Mutating an antibody Fv against a BolA/IbaG family protein

Our target was a BolA/IbaG family iron-sulfur metabolism protein from Pseudomonadota: MIADEMQERLRELQPSRLEIIDESEGHRGHGGWREGGETHFRIVIASPQFAGLGRVAQHRLVHRTLGDIVPRIHALALELAES

The starting Fv, with VH and VL each numbered sequentially, was: VH: QVQLQESGPGLVKPSETLSLTCTVSGGSSSVSSSNWGWIRQPPGKGLEWIGSIDHSGSTSYNPSLKSRVTISVDTSKNQFSLKMNSMTAADTAVYYCARLFPAKLPDLDEVLDVWFDYWGQGTLVTVSS VL: QSALTQPPSVSGAPGQRVAISCTGSSADIGADNLVHWYQQLPRTAPKLLIYGDDQRFSGVPDRFSGSQSGTSASLVITGLQPEDEADYFCQSYASDRGTAVFGTGTKVTVL

Backbone model:
Amino acid sequence: MIADEMQERLRELQPSRLEIIDESEGHRGHGGWREGGETHFRIVIASPQFAGLGRVAQHRLVHRTLGDIVPRIHALALELAES
Amino acid sequence: QVQLQESGPGLVKPSETLSLTCTVSGGSSSVSSSNWGWIRQPPGKGLEWIGSIDHSGSTSYNPSLKSRVTISVDTSKNQFSLKMNSMTAADTAVYYCARLFPAKLPDLDEVLDVWFDYWGQGTLVTVSS
Amino acid sequence: QSALTQPPSVSGAPGQRVAISCTGSSADIGADNLVHWYQQLPRTAPKLLIYGDDQRFSGVPDRFSGSQSGTSASLVITGLQPEDEADYFCQSYASDRGTAVFGTGTKVTVL
Repeated sequence: MIADEMQERLRELQPSRLEIIDESEGHRGHGGWREGGETHFRIVIASPQFAGLGRVAQHRLVHRTLGDIVPRIHALALELAES
Repeated sequence: QVQLQESGPGLVKPSETLSLTCTVSGGSSSVSSSNWGWIRQPPGKGLEWIGSIDHSGSTSYNPSLKSRVTISVDTSKNQFSLKMNSMTAADTAVYYCARLFPAKLPDLDEVLDVWFDYWGQGTLVTVSS
Repeated sequence: QSALTQPPSVSGAPGQRVAISCTGSSADIGADNLVHWYQQLPRTAPKLLIYGDDQRFSGVPDRFSGSQSGTSASLVITGLQPEDEADYFCQSYASDRGTAVFGTGTKVTVL
């Protein structure tokens, strides 16, 4: 599952808080379309590695850590905090 | 892979309204599950963002075009559309539809960034009397 | 609205390194903006090459790399190949204005 892959990679940031929510179910239920689960994620993460970084730099660090997972999904929402 | 295809007239008279449609297909593609945008390119020139629509139907428009642009979604046909009023020769361009990837900070109610990960092939629209 | 500034053209021999700059005002490229890059082959649509300053999109060879410093971003192509001959565009997002801003474009010529 993509959420498990995300969790494994995000351990590199030594988070004090990590929650990965698959929000894809909020976009299903339209007739004539094919449900593709695991496309929309919200990540709540607190990490000491965010200290001294602005919001864009924190965002960049998370995206870099997720790497090739990001092209496999359609949207990413981040709730970021220092330790 | 998601695939996008623009359709509409290639020729529009000055002062008339352009109407383009983008059909979304392939992969796990539903128009209602993603965010979409329109971008144009005058011949031999650069790219200009026209506007976007998110999965909730909320729109954002280039301020220089906002007064004459409408973007909408038709979920029954898996399409999204662009209408642009009062066309002039300066609007002659290749028009692209694209899927938009939003990077959001929901606890701050903020879209931090967007990029366009998949594009249609483009359709030339010429504005000529 | 201003576009991001790029050199009109750069060139290199096969196997060489070329770099494309992308500059803007601090409102369009700054400490709080990321830069994305697109490749446009002749008579085709742009395709995403680099997102988030330095992340390669799916299928993009590692000879393409990106970076940002200050109000300037750079796309570097190492090991230049004939199929790299294309137009390249940078793009940022002005979150305070809700506006995607594209660069003026750079034609890469392979000699």

All structures and binding effects here were computed, not measured, and could be mistaken.

Step 1. The binder was modified through VH S33G and VL L34Q/D54T, and its predicted affinity fell sharply. VH Ser33 had made a backbone hydrogen bond to target His40, VL Leu34 had rested against target Val56 and Arg60, and VL Asp54 had paired with target Arg64. Losing that salt bridge may have mattered, but no reliable complex emerged to inspect.

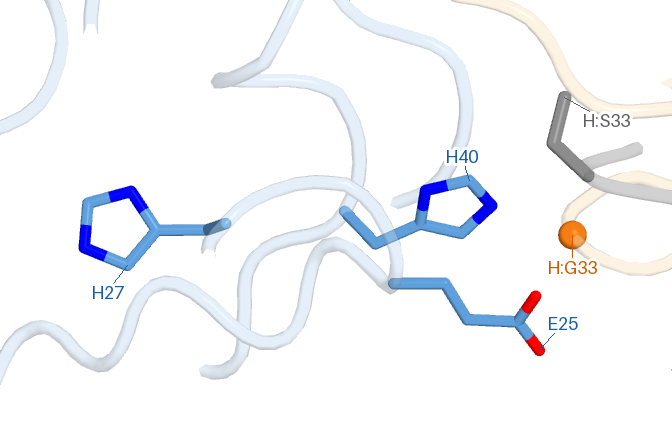
VH S33G with target Glu25, His27 and His40, showing the old residue in gray, the new in orange and the target in blue. Throughout, dashed lines are the polar contacts of just the one model drawn; the text goes by what most predictions agree on, which may be fewer bonds.

Step 2. Once VH K104S was introduced, the Fv became a tighter binder in the prediction. Both lysine and serine hydrogen-bonded, backbone to backbone, with Leu76 and Leu78 on a target strand, a pairing that needed no long side chain. Some packing against target Ala77 and Glu79 was lost, so the contacts did not explain the gain. This became the baseline.

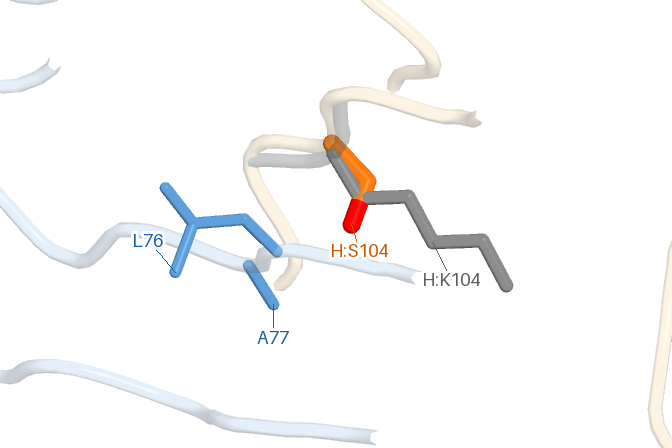
VH K104S beside target Leu76 and Ala77.

Step 3. When VH S30R/A103L/D117Y was modeled, the complex was strongly destabilized. VH Ser30 and Asp117 had lacked steady target contacts, and VH Ala103 had only grazed target His59, His63 and Leu76. All three side chains grew, but with the binder's placement uncertain, none could be singled out.

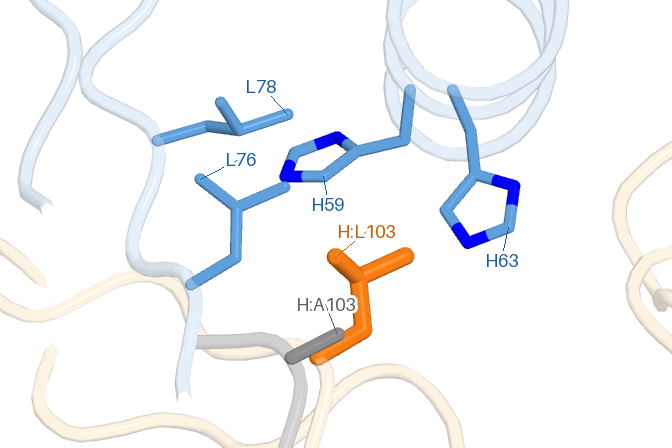
VH A103L among target His59, His63, Leu76 and Leu78.

Step 4. VH A103L/P106A with VL L34F was predicted to weaken binding greatly. VH Leu103 reached target His59 and Leu76, VH Ala106 gained a backbone bond to target Leu78, and VL Phe34 kept the leucine's partners. VH Leu105 lost its packing on target Leu78, but the contacts hardly accounted for so large a drop.

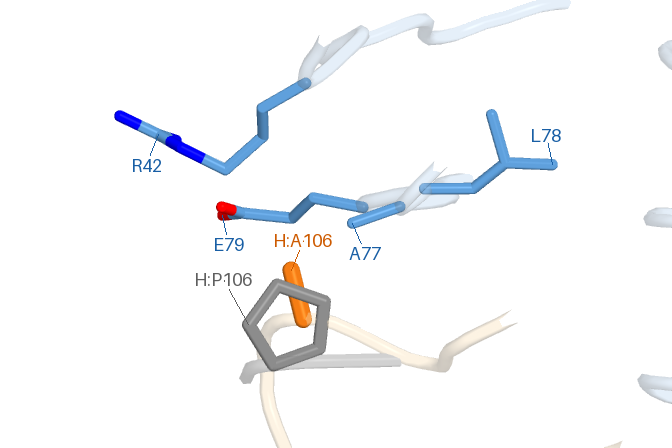
VH P106A with target Arg42, Ala77, Leu78 and Glu79.

Step 5. The VH S28L/F101P and VL Y51F changes seemed to hurt predicted binding badly. VH Phe101 in CDR-H3 had lain against target Val70 and Ile73 through Leu76, VL Tyr51 had hydrogen-bonded to target Gly67, and VH Ser28 had touched target Arg34. No dependable structure resulted. Plausible costs were the missing aromatic ring, proline's backbone restriction and the lost tyrosine hydroxyl.

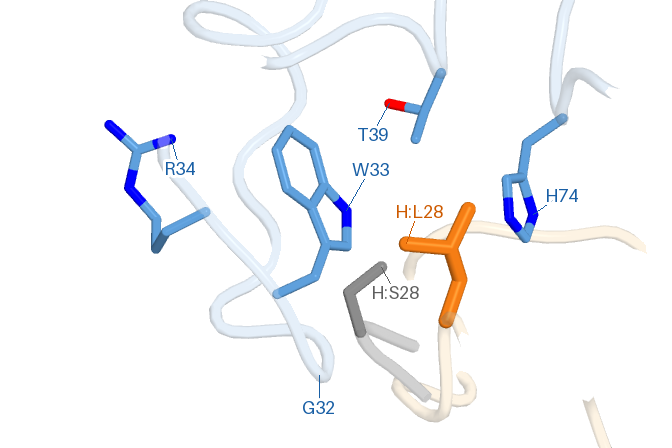
VH S28L near target Gly32, Trp33 and Arg34.

Step 6. With VH D107V/L112I and VL L34F, computed affinity dropped steeply. VH Asp107 had sat near the like-charged target Glu79, while the two leucines had covered Val56, His59 and Arg60 on a target helix. Any relief of charge repulsion was apparently outweighed, though the new complex was too uncertain to show how.

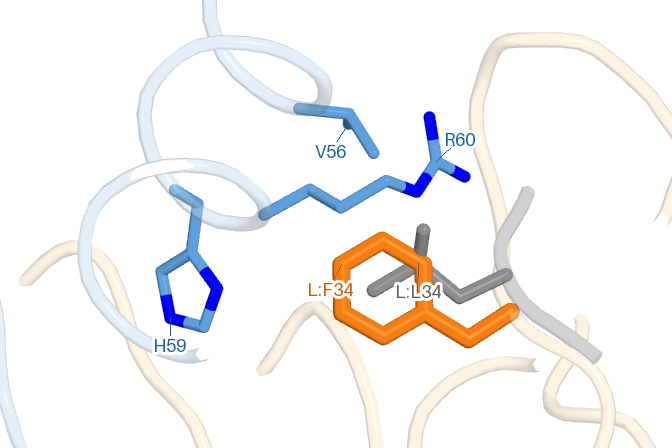
VL L34F beside target Val56, His59 and Arg60.

Step 7. Once VH D117Y was introduced alone, the Fv was predicted to be a far weaker binder. The aspartate had no steady target contact, and tyrosine merely brushed target Pro71, Ile73 and His74. Perhaps the aspartate supported the shape of CDR-H3 from its base. This mutation could have sufficed for the loss in step 3.

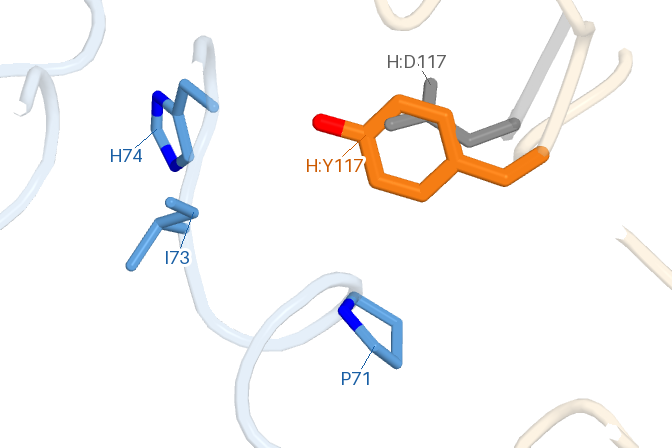
VH D117Y near target Pro71, Ile73 and His74.

Step 8. Modeling VH G27P/F101L with VL S58P left the complex much less stable. VH Gly27 and VL Ser58 had only skimmed the target, whereas VH Phe101 had packed broadly. The variant could not be placed with confidence. Leucine may have covered the ring's site poorly, or the prolines may have distorted their loops.

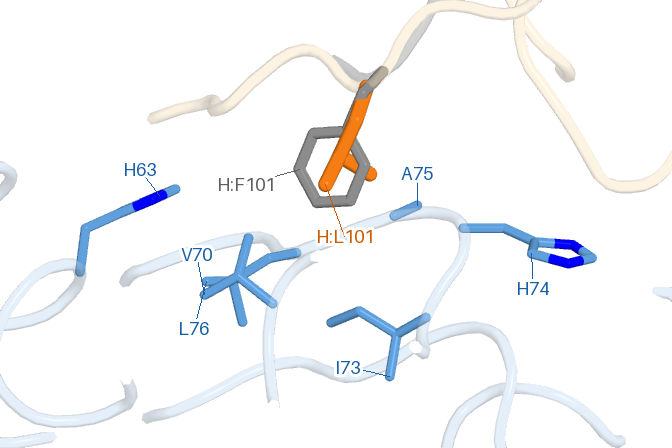
VH F101L with target His63, Val70 and Ile73 through Leu76.

Step 9. In our calculations, VH S28Y/S104H with VL D53Y weakened binding severely. Bulky rings replaced VH Ser28 beside target Arg34, VH Ser104 along the target strand, and VL Asp53, which had formed a salt bridge with target Arg60. Crowding or the lost charge might have been responsible, but no trustworthy arrangement emerged.

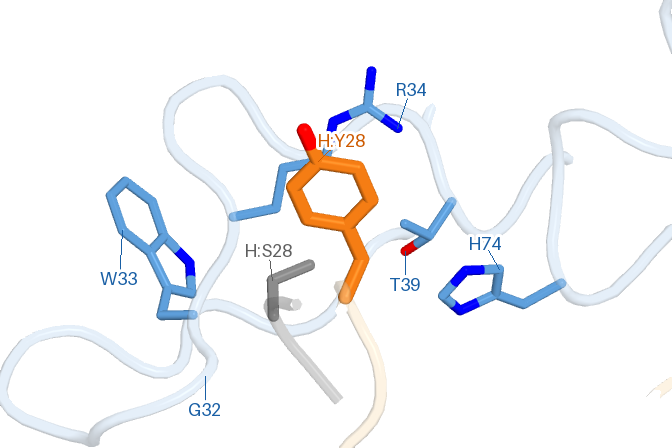
VH S28Y, overlaid on the baseline's pose, near target Trp33, Arg34 and Thr39.

Step 10. The VH S60N/P102R/L105D change seemed to help predicted binding. VH Leu105 had packed against target Arg55 and Leu78; aspartate instead formed a salt bridge with that arginine and a hydrogen bond to target His59, probably suiting this polar spot. VH Arg102 kept proline's backbone bond to target Leu76 and added one to target His74, while VH Asn60 made no steady contact. All three entered the baseline, sharing the credit.

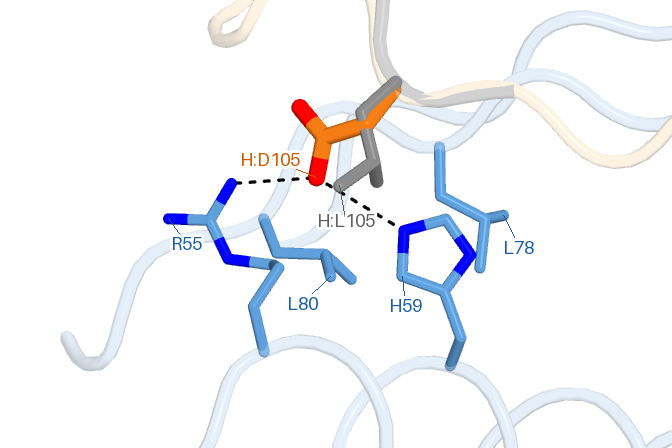
VH L105D among target Arg55, His59, Leu78 and Leu80.

Step 11. The binder was altered through VH N35R and VL G52Y/D54L, and its expected affinity fell. VL Tyr52 added packing against target Arg60 and His63, but VL Leu54 traded the salt bridge with target Arg64 for contact with target Arg60. VH Arg35 found no steady partner. On this basic helix, packing may have been a poor substitute for charge pairing.

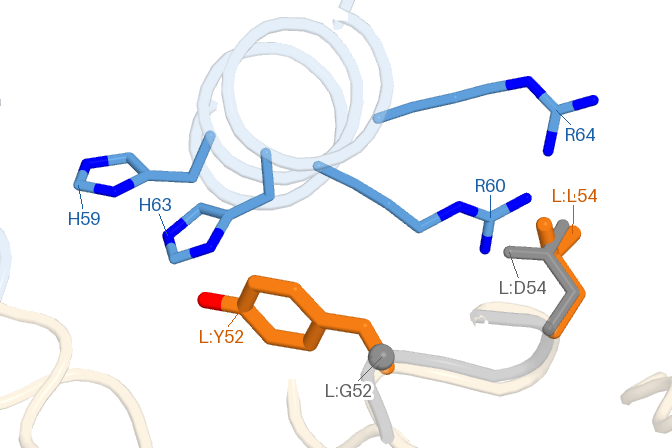
VL G52Y/D54L with target His59, Arg60, His63 and Arg64.

Step 12. Once VH S33D/P106A/L112I was introduced, the modeled Fv bound more tightly. VH Ala106 gained a backbone bond to target Leu78, plausibly because alanine offered the amide hydrogen that proline lacked. That bond had also appeared in step 4, so it guaranteed nothing. The backbone bond at VH position 33 moved from target His40 to His74, and VH Ile112 stayed against target His59. The set was carried forward.

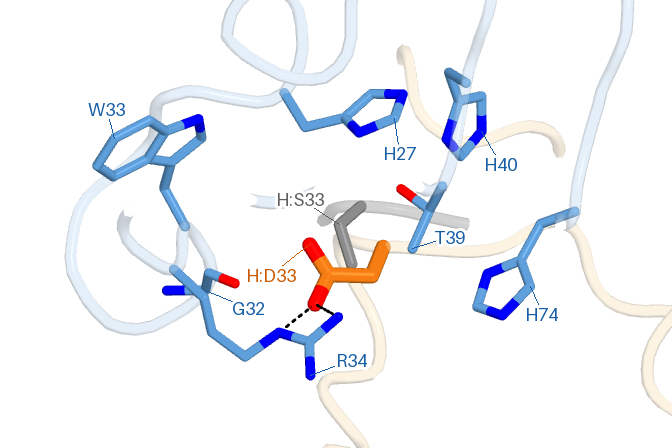
VH S33D near target Thr39, His40 and His74.

Step 13. When VH S56R/A103L/W115Q was modeled, the complex was stabilized. Where alanine had scarcely reached, VH Leu103 nestled against target His59, His63, Leu76 and Leu78, spanning helix and strand. VH Gln115 exchanged tryptophan's packing on target Val70 for a hydrogen bond to target His63, and VH Arg56 made no lasting contact. A103L had accompanied losses in steps 3 and 4, so its company evidently mattered. This became the baseline.

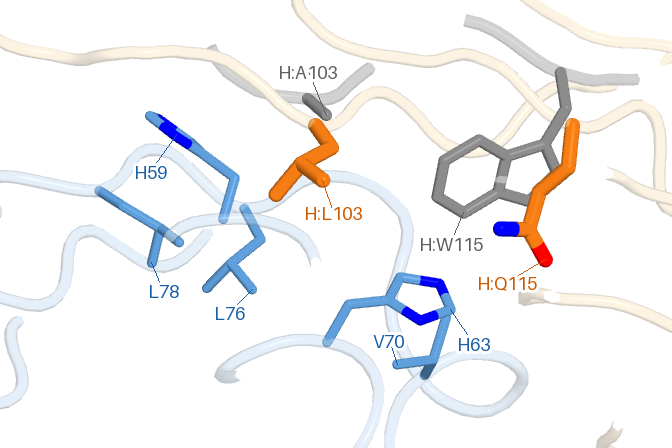
VH A103L/W115Q with target His59, His63, Val70, Leu76 and Leu78.

Step 14. VH L103F with VL N33G/Y51L was predicted to weaken binding. VH Phe103 reached no new partners, and VL Gly33 remained peripheral. VL Leu51 still touched target Val70 and Pro71 but lost tyrosine's contact with target His63 and its bond to the target's Gly67 backbone. VH Gln115 also lost its hydrogen bond, so missing polar contacts were a likely cause.

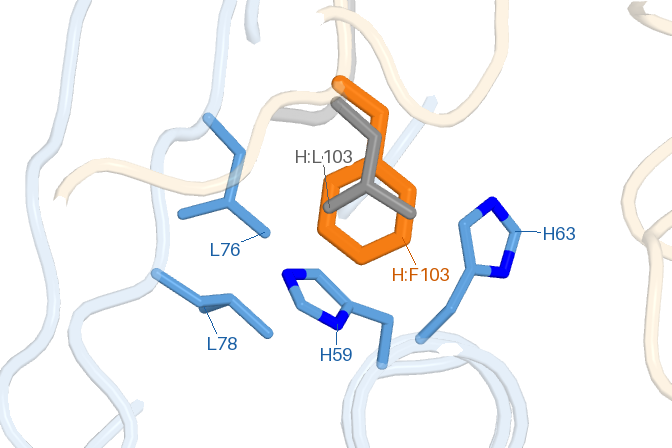
VH L103F among target His59, His63, Leu76 and Leu78.

Step 15. The VH D33S/L103A and VL L34F changes seemed to hurt computed affinity. VH Ser33 kept the bond to target His74, and VL Phe34 added contact with target His59. However, VH Ala103 gave up most of leucine's packing, and VH Gln115 and VL Tyr51 both let go of target His63. This suggested that filling the space between helix and strand mattered.

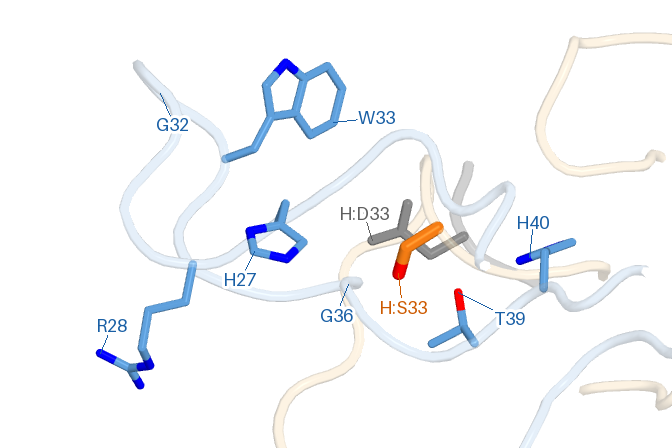
VH D33S near target Gly36, Thr39 and His40.

Step 16. The binder was modified through VH S30A/S32G and VL D32E, and its predicted affinity held about steady. Neither CDR-H1 serine had a stable target contact in the baseline. VL Glu32 kept the aspartate's charge and its contact with target Ala57, losing only target Val56. These positions appeared to tolerate modest changes, and the baseline stood.

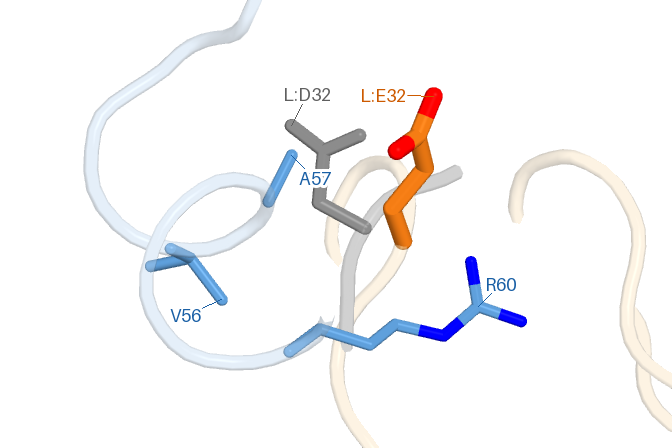
VL D32E beside target Val56, Ala57 and Arg60.

Step 17. Once VH D33V/S34Y/A106L was introduced, the Fv became a much weaker binder by prediction. VH Leu106 kept its backbone bond and packed more widely. Yet VH positions 33, 34 and 35 all lost hydrogen bonds to target His74, and VH Leu103 slipped off target His63. A new bond from VH Leu100 to target His74 apparently did not compensate.

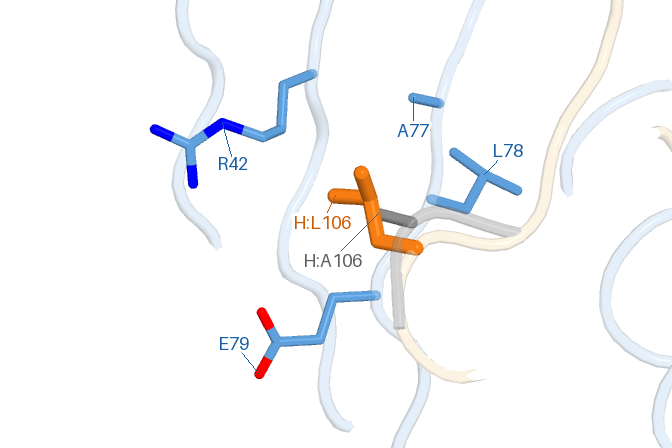
VH A106L with target Arg42, Ala77, Leu78 and Glu79.

The best design came from step 13 and was predicted to bind far better than the start, with a confidently modeled interface. It carried VH S33D/S56R/S60N/P102R/A103L/K104S/L105D/P106A/L112I/W115Q and an unchanged VL: VH: QVQLQESGPGLVKPSETLSLTCTVSGGSSSVSDSNWGWIRQPPGKGLEWIGSIDHRGSTNYNPSLKSRVTISVDTSKNQFSLKMNSMTAADTAVYYCARLFRLSDADLDEVIDVQFDYWGQGTLVTVSS VL: QSALTQPPSVSGAPGQRVAISCTGSSADIGADNLVHWYQQLPRTAPKLLIYGDDQRFSGVPDRFSGSQSGTSASLVITGLQPEDEADYFCQSYASDRGTAVFGTGTKVTVL

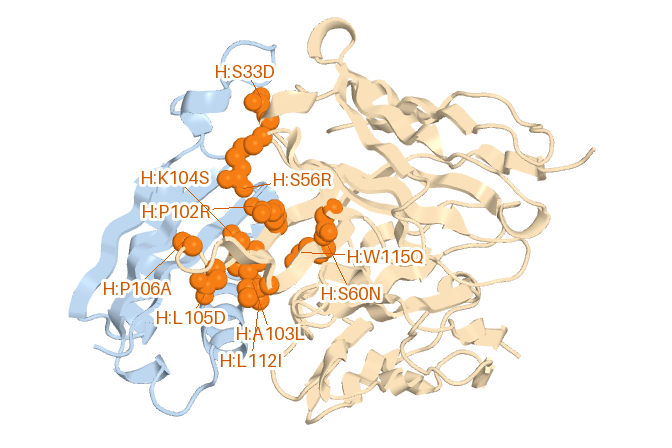
The whole final complex, with the target pale blue, the binder pale orange and side chains differing from the start as orange spheres.

So what did this target want? The predictions favored a CDR-H3 backbone paired with target His74, Leu76 and Leu78, through VH Arg102 and the small Ser104 and Ala106. Alongside it they favored an aromatic VH Phe101 and an aliphatic VH Leu103 for packing. Acidic side chains met the basic helix: VH Asp105 and Glu110 at target Arg55, and VL Asp53 and Asp54 at target Arg60 and Arg64. Hydrogen bonds completed the interface, from CDR-H1 to target His74, VH Gln115 to target His63, and VL Tyr51 to target Gly67.

The predictions disfavored tyrosine in place of VH Asp117. Less certainly, since these mutations always came in groups, they argued against replacing VH Phe101 or VL Tyr51, removing the CDR-L2 acids, putting phenylalanine at VL position 34, adding loop prolines, and trading polar bonds for extra bulk.